The starting design was a 113-residue nanobody, modelled against Replication factor A protein 3 from Ogataea. It sat against a patch of the target's strands and neighbouring loops, using its framework as well as its CDR loops. All effects on binding described here are a model's best guesses, with structures and outcomes alike computed rather than measured.

The target sequence, possibly a single domain of the protein: MESIRVDASIISQFTKKTVRVIGKLIDKSTGAGTAIVQCNGSIQLKFQNQQALLESLTLNNWYECIGIVDTDNSVKVIQIIDFGDQISEPAVTKLVEMSHKVPELFYTSLS

The starting nanobody: DVQLQASGGGSVQAGGSLRLSCVASQNIDSFDFLGWYRQVPGSQRERVALIRGDKLDYAGSVEGRFTISRDNAKNSIYLQMNNLKPEDSAVYYCRAYNSNDYWGQGTQVTVSS

Structure prediction before any mutation:
């Protein structure tokens, strides 16, 4: 599934859109049903009816999250994949930047 | 280089109140989020309350009883804890995060039945 890659610096431009975020898990709260990932800033993830998924996440691991941007710039999680602990934060930041500057290398062009 | 100093813990009977304070050595305006966490020996540290921008988030077990707040002029974060229960006994830590992760040294809260 080709979803637009975002990080915290641009997420406000994608309200109500489905987005892809790669970030490091820096906080989670099973009691609140939320987590926070670091991705050139921070993004809150919301886990609605997904208690077991949230409990399975490991602090300091990297995750790819696909979800819908809420009006408060949080992401309602649809899918989340564990990328482990060997991800370069600067490389992820550059990946997001390049996916918007050179979209033809990342996405199928419709034009 | 940012230091957080937590205080205000103590012993109190069930139903009582305490107010925790956390003073930062620098301006707290620039942090992505600020929070209070607690830990009992042998357990993982758990988030109790969070400020992120103008949004507040609480663990379900404390919602309605605890209030997180901040005073930017005093570089301080507070946790007002009302209707305390023995289950609230823990070491409470404040946290400030802005890509760097800063924690206070903790303050003990003990609630007797």
């Amino acid at each position: 599934m080709e979803s637009i890659r975002v990080d915290a610096s641009i997420i406000s431009q994608f309200t109500k859109k489905t987005v892809r975020v790669i970030g490091k898990l820096i906080d989670k709260s099973t009691g609140a049903g939320t987590a926070i990932v670091q991705c050139n800033g921070s993004i809150q993830l919301k886990f609605q009816n997904q208690q077991a998924l949230l409990e399975s996440l490991t602090l300091n691991n990297w995750y790819e999250c696909i979800g819908i941007v809420d009006t408060d710039n949080s992401v309602k999680v649809i899918q989340i994949i564990d990328f482990g602990d060997q991800i370069s934060e600067p490389a992820v930041t550059k990946l997001v930047e390049m996916s918007h500057k050179v979209p033809e290398l990342f996405y199928t062009s419709l034009s | 280089d940012v230091q957080l100093q937590a205080s205000g813990g103590g012993s109190v009977q069930a139903g009582g109140s305490l107010r925790l304070s956390c003073v930062a050595s620098q301006n707290i305006d620039s942090f992505d989020f600020l929070g209070w966490y607690r830990q009992v020996p042998g357990s993982q540290r758990e988030r109790v309350a969070l400020i992120r921008g103008d949004k507040l988030d609480y663990a379900g077990s404390v919602e309605g009883r605890f209030t997180i707040s901040r005073d930017n002029a005093k570089n301080s974060i507070y946790l007002q804890m009302n209707n305390l229960k023995p289950e609230d006994s823990a070491v409470y830590y404040c946290r400030a995060y802005n890509s760097n992760d800063y924690w206070g040294q903790g303050t003990q809260v003990t609630v007797s039945s």

Residues are numbered sequentially along each chain, without an antibody numbering scheme. The target's Asp27 formed salt bridges with the binder's Arg47 and Arg95 and a hydrogen bond with its Tyr37. Nearby, the binder's Phe33, Leu50 and Tyr97 covered the hydrophobic surface of target Ile26 and Ile36. In CDR2, Arg52 hydrogen-bonded to target Ser42, and Asp57 to target Thr34 and Gln44, while the binder's Gly60 paired backbone to backbone with target Gly31. Each trial mutated the best design so far, called the template, and was compared with it.

The first trial made two changes to the binder, R52Y in CDR2 and Y97L in CDR3. The predicted outcome was a steep decline in binding. Arg52 had bonded to the side chain and backbone of target Ser42 and rested against Ile43, while Tyr97 had lain on target Ile26 and Gln38, hydrogen-bonding to the latter. With both replaced, the nanobody could no longer be placed reliably on the target. Neither mutation could be blamed individually, and the template stayed as it was.

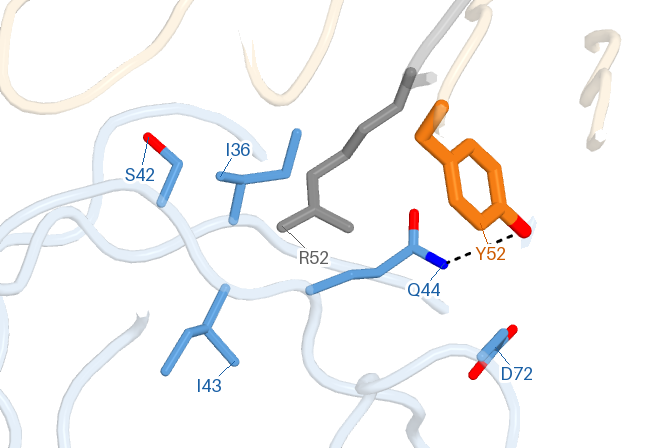
R52Y near target Ile36, Ser42, Ile43, Gln44 and Asp72, with the old side chain in gray, the new one in orange and the target's residues in blue. Throughout, dashed lines are the polar contacts of just the one model drawn; the discussion ignores those that don't recur across predictions.

The Y58F form of the binder was predicted to grip the target about as tightly as the template. Tyr58, in CDR2, only grazed target Ala32, and phenylalanine did the same. The tyrosine hydroxyl apparently offered the interface little, and the mutation was not kept.

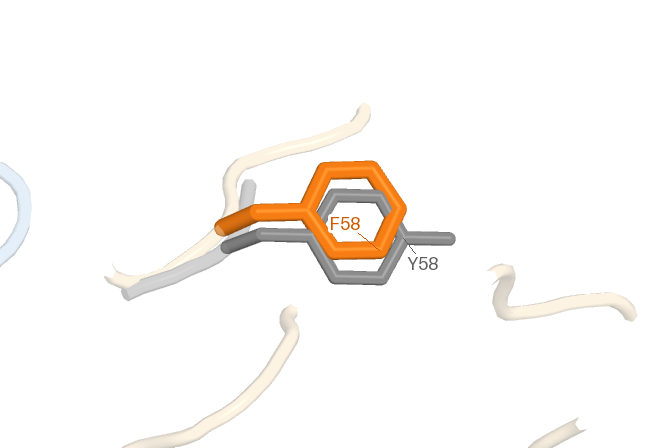
Y58F, with no target residue close enough to be drawn.

With A59M, next along CDR2, the expected result was essentially no change in binding. Alanine had brushed Gly31 and Ala32 in a target loop, and the longer methionine brushed only Gly31. The binder's Asp57 also lost its hydrogen bond to target Gln44. The extra length seemed to find nothing useful to cover, so Ala59 stayed.

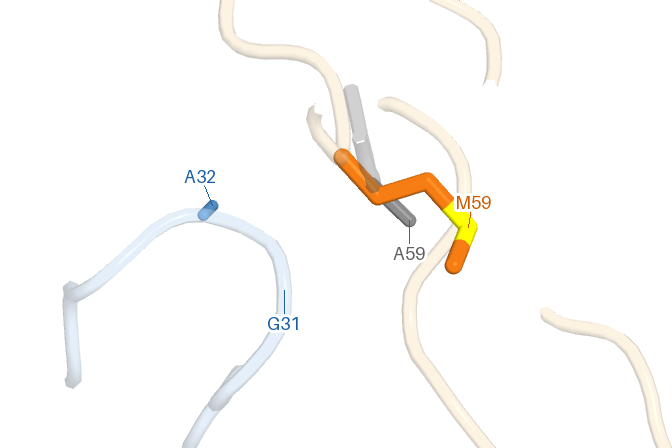
A59M beside target Gly31 and Ala32.

For F33W, in CDR1, predicted binding went up. Phenylalanine had lain across target Ile26 and Ile36. Tryptophan kept those contacts, extended to Asp27 and formed a hydrogen bond with Ser42. Its larger ring system carries an NH donor that phenylalanine lacks, which probably suits a spot where hydrophobic and polar residues meet. The binder's Arg52 rearranged too, leaving target Ser42 and Ile43 to bond with Gln44 and the backbone of Asp72. This design became the template.

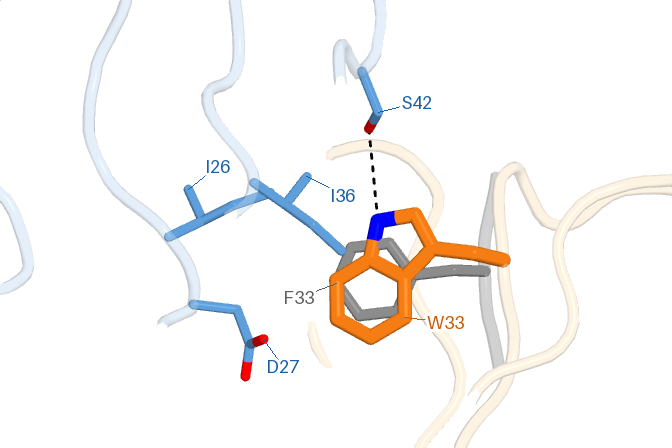
F33W among target Ile26, Asp27, Ile36 and Ser42.

The next change was R52A, and the computed outcome was a sharp decline. Cutting this CDR2 arginine back to a methyl group removed both the hydrogen-bonding tip that had reached target Gln44 and Asp72 and the long stalk beneath it. The model found no convincing arrangement for the complex. This trial could not separate the value of the tip from that of the stalk, and the template kept Arg52.

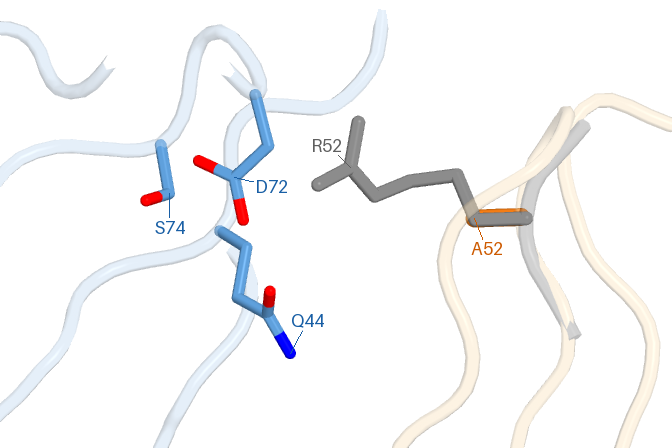
R52A laid onto the template's pose, near target Gln44, Asp72 and Ser74.

The Y58L variant held the target about as tightly as the template in the prediction. Leucine, like tyrosine, made only glancing contact with target Ala32. Even the aromatic ring seemed dispensable at this peripheral position, but removing it gained nothing, and Tyr58 remained.

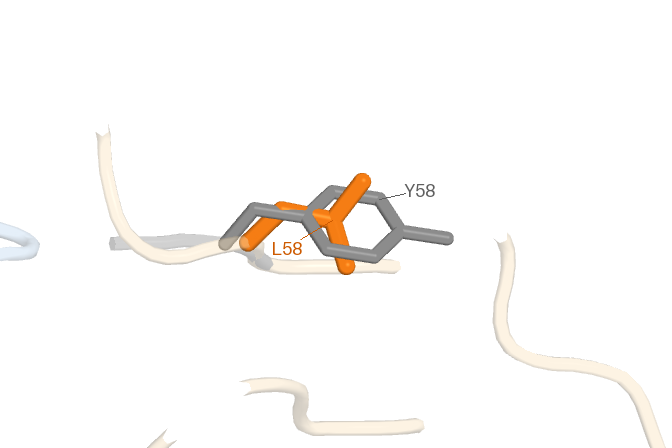
Y58L, with no target residue near enough to appear.

When the binder took on Y97V, the predicted result was a large loss of binding. Valine still touched target Ile26, as the CDR3 tyrosine had, and the backbones of the binder's Asn98 and Ser99 gained hydrogen bonds to target Gln38. Across the interface, however, Leu50 came away from target Ile36, and Asp57 lost its bonds to target Thr34 and Gln44. One reading is that the smaller side chain let CDR3 settle closer and tipped CDR2 away. The mutation was discarded.

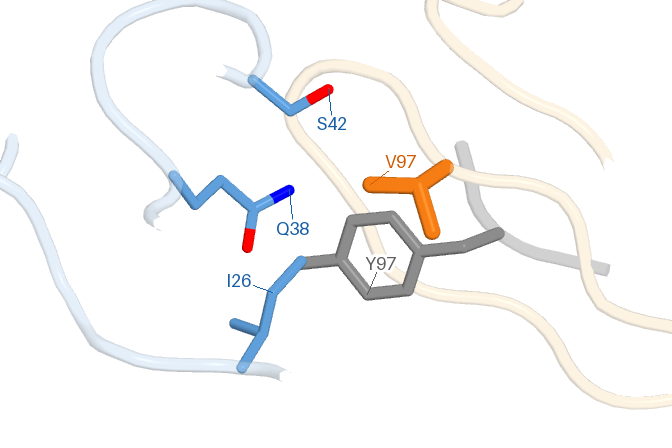
Y97V near target Ile26, Gln38 and Ser42.

With R95G, also in CDR3, computed binding dropped sharply. Arg95 had formed a salt bridge with target Asp27 and a hydrogen bond to the backbone of Ile26. Glycine offers neither charge nor reach, and its flexibility may also have loosened the base of the loop. No dependable binding position emerged, and the arginine stayed.

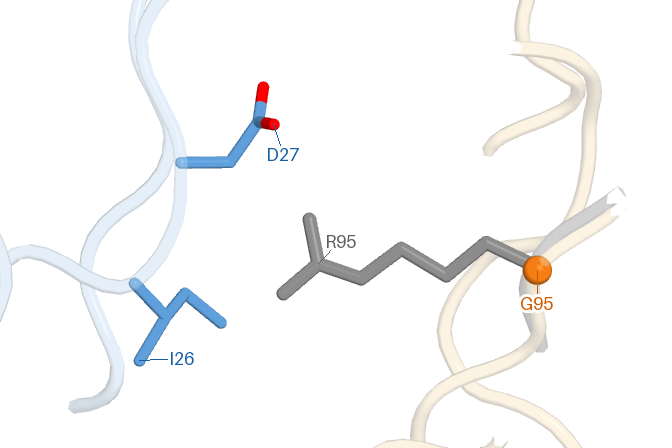
R95G laid onto the template's pose, beside target Ile26 and Asp27.

Another trial introduced A59L, and the predicted outcome was a decline. In this template Ala59 sat against target Gly31, and leucine did too, so the contacts did not explain the loss. A branched side chain may fit poorly so close to the target's loop, given that unbranched methionine had been tolerated, though on an earlier template. Alanine was retained.

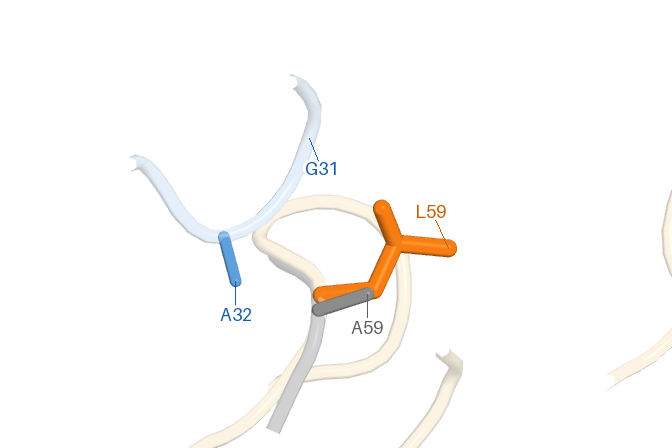
A59L next to target Gly31 and Ala32.

The D57L form of the binder was expected to grip the target far less tightly. The carboxylate of Asp57, in CDR2, had accepted hydrogen bonds from target Thr34 and Gln44. Leucine is roughly similar in shape but cannot make such bonds, and the modelled complex became too uncertain to interpret. This part of the target seemed to need a polar partner, and the template was unchanged.

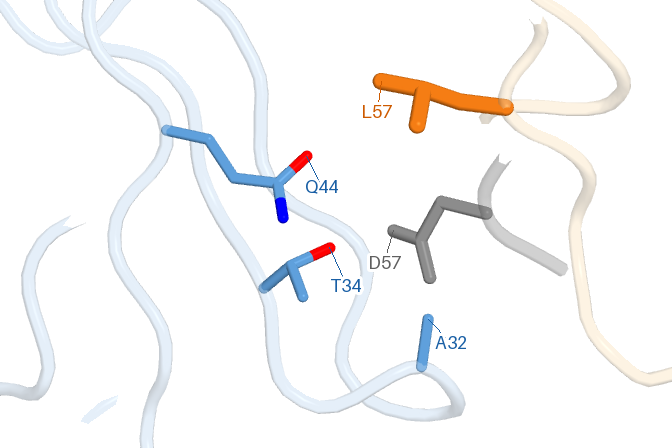
D57L facing target Ala32, Thr34 and Gln44.

Giving the binder R52M brought a predicted improvement in binding. Arginine's hydrogen bonds to target Gln44 and the Asp72 backbone gave way to methionine lying against Ile36 and Gln44. The binder's nearby Lys55 also came into contact with target Gln44 and hydrogen-bonded to it. Set beside the alanine result, this suggested that position 52 needed a long, flexible side chain more than a charge. Met52 joined Trp33 in the template.

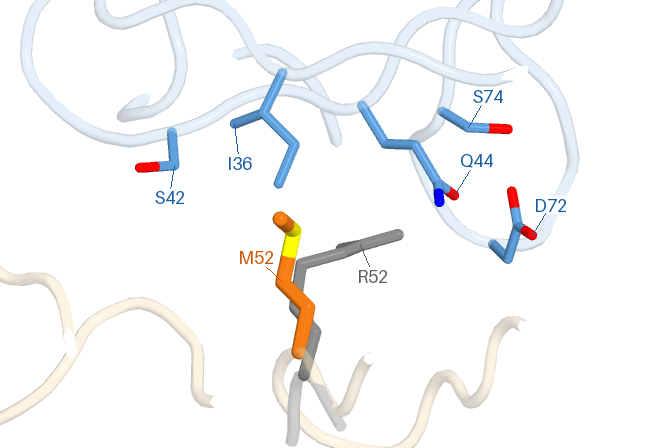
R52M among target Ile36, Ser42, Gln44, Asp72 and Ser74.

For L50R, in CDR2, predicted binding went far down. Leu50 had rested on target Ile36. Arginine kept that contact and added a salt bridge to Asp27, and the binder's Met52 now touched target Ser42. But the binder's Arg47 lost its own salt bridge to Asp27 and its hydrogen bond to target Thr34, and Lys55 lost its bond to target Gln44. The newcomer probably competed for an aspartate that was already well served, crowding positive charges together. Leu50 was kept.

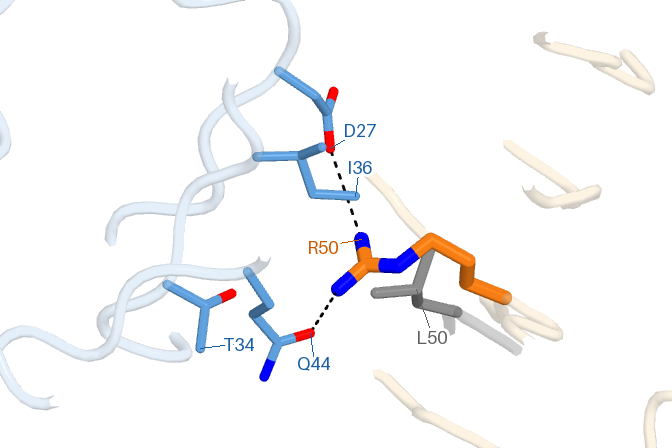
L50R near target Asp27, Thr34, Ile36 and Gln44.

The binder was then given K55N, and the computed outcome was no real change. This CDR2 lysine had touched target Gln44 and Asp72, hydrogen-bonding to the former and to the backbone of the latter. The shorter, neutral asparagine kept the Asp72 interactions and let go of Gln44. Lysine's charge and extra reach apparently mattered little, and the template stayed the same.

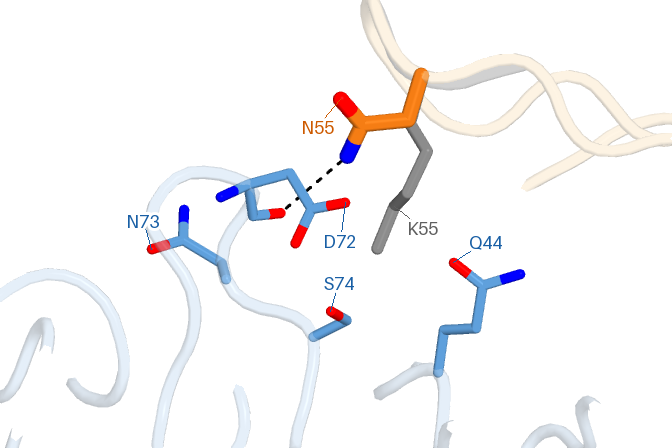
K55N beside target Gln44, Asp72, Asn73 and Ser74.

The M52V variant was predicted to hold the target much less tightly. Where methionine had covered target Ile36 and Gln44, valine made no lasting contact. The binder's Lys55 also stopped packing against target Gln44, and Ala59 left target Gly31. Being hydrophobic was evidently not enough, since valine, like alanine, was probably too short to span the gap. Met52 remained.

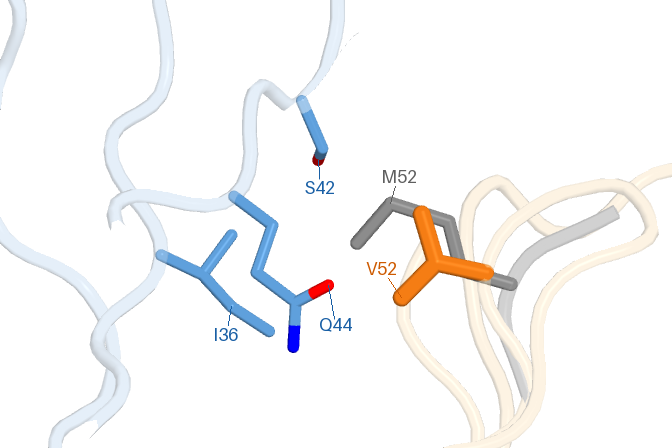
M52V near target Ile36, Ser42 and Gln44.

When the binder took on D32A and W33F together in CDR1, the expected result was a loss of binding. Asp32 had leaned on target Ser42 and hydrogen-bonded to it, whereas alanine only skimmed it. Phenylalanine kept tryptophan's contacts with target Ile26 and Ile36 but lost those with Asp27 and Ser42. New packing by the binder's Arg47 on target Asp27, and by Met52 on target Ser42 and Ile43, did not appear to compensate. The decline fitted the earlier gain from tryptophan, but it could not be divided between the mutations, and neither was kept.

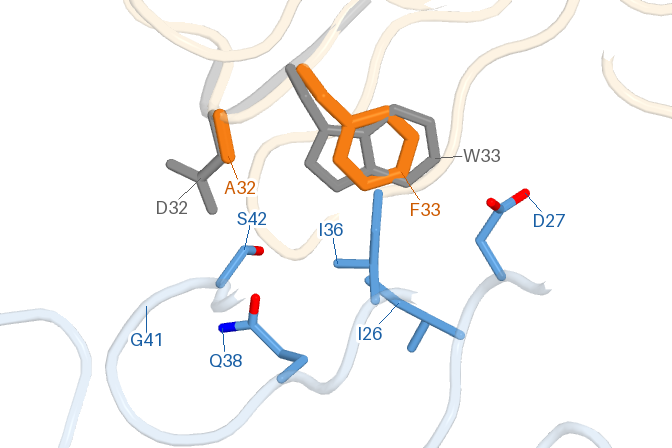
W33F and D32A near target Ile26, Asp27, Ile36, Gln38, Gly41 and Ser42.

With D32V alone, predicted binding fell steeply. Valine could not reproduce the aspartate's hydrogen bond to target Ser42, and the model gave no trustworthy placement for the nanobody. Alanine had lacked that bond too, with a milder loss even alongside W33F, so valine's branched shape may have done additional harm. Asp32 stayed.

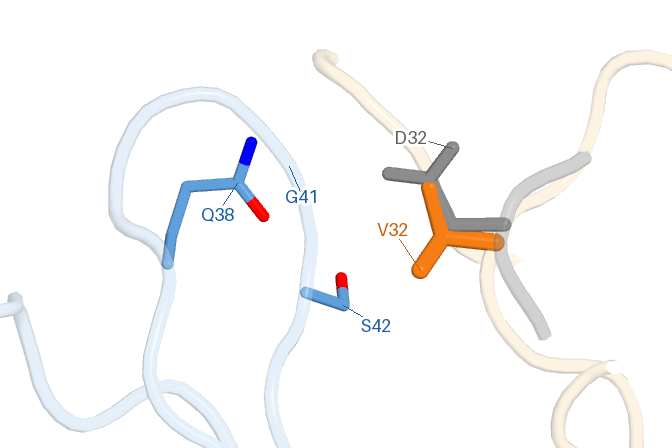
D32V laid onto the template's pose, near target Gln38, Gly41 and Ser42.

A further change was R95Y, and the modelled outcome was a severe decline. Tyrosine is large and can hydrogen-bond, but it has no positive charge to replace arginine's salt bridge with target Asp27. As with glycine, the complex had no well-defined arrangement, which suggested that bulk could not stand in for arginine's chemistry. The mutation was dropped.

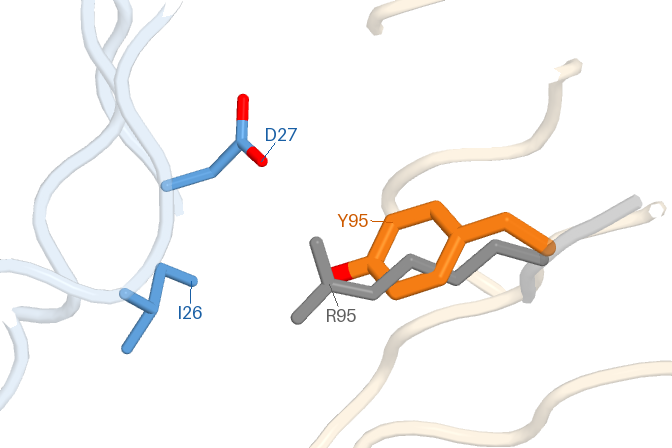
R95Y laid onto the template's pose, beside target Ile26 and Asp27.

The form carrying L34M in CDR1 and S99R in CDR3 was predicted to grip the target more tightly. Neither leucine nor methionine at position 34 made consistent contact with the target. At position 99, serine's hydrogen bond to target Gln38 was exchanged for a salt bridge from arginine to Glu89, on a target helix. The binder's Lys55 also stopped packing against target Gln44. The new charge pair was a plausible source of the gain, but an indirect effect of Met34 could not be excluded. Both mutations were carried forward.

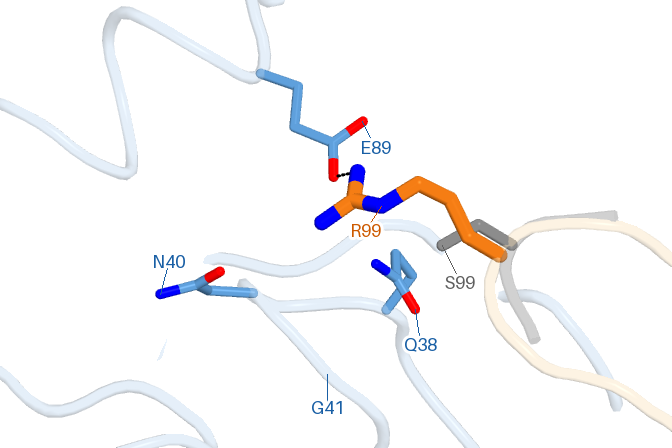
S99R near target Gln38, Asn40, Gly41 and Glu89.

That design was the best overall. It carried F33W, L34M, R52M and S99R, and was predicted to bind far better than the start, with an interface modelled with confidence.

The final nanobody: DVQLQASGGGSVQAGGSLRLSCVASQNIDSFDWMGWYRQVPGSQRERVALIMGDKLDYAGSVEGRFTISRDNAKNSIYLQMNNLKPEDSAVYYCRAYNRNDYWGQGTQVTVSS

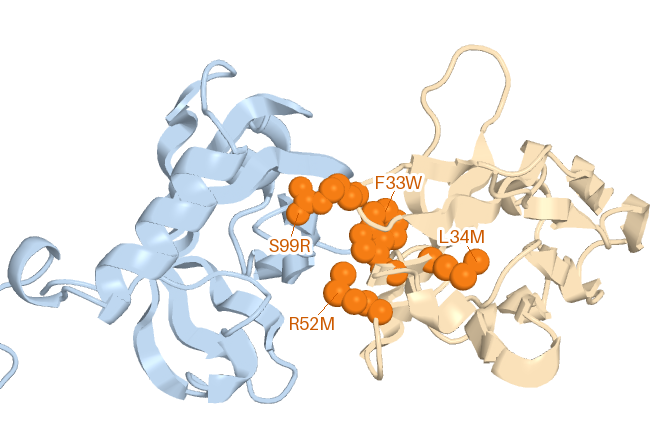
The whole final complex, with the target in pale blue, the binder in pale orange and the side chains that differ from the start as orange spheres.

For this target, the predictions favor a binder that surrounds Asp27 with Tyr37, Arg47 and Arg95, of which only Arg95 was tested directly. Over target Ile26 and Ile36, they favor a large aromatic ring at 97, leucine at 50, a long, flexible methionine at 52 and tryptophan at 33, which also reaches target Ser42. They favor hydrogen-bonding aspartates at 32, facing target Ser42, and at 57, facing target Thr34 and Gln44. Arginine at 99 can extend the interface to target Glu89, though its predicted benefit was seen only together with Met34.

Binder positions 55 and 58 tolerated the substitutions tried, while alanine sufficed at 59, beside the backbone pairing of Gly60 with target Gly31. The predictions argue against short side chains at 52 or 97, hydrophobic replacements for those aspartates, leucine at 59, removing Arg95, and crowding target Asp27 with another arginine from position 50.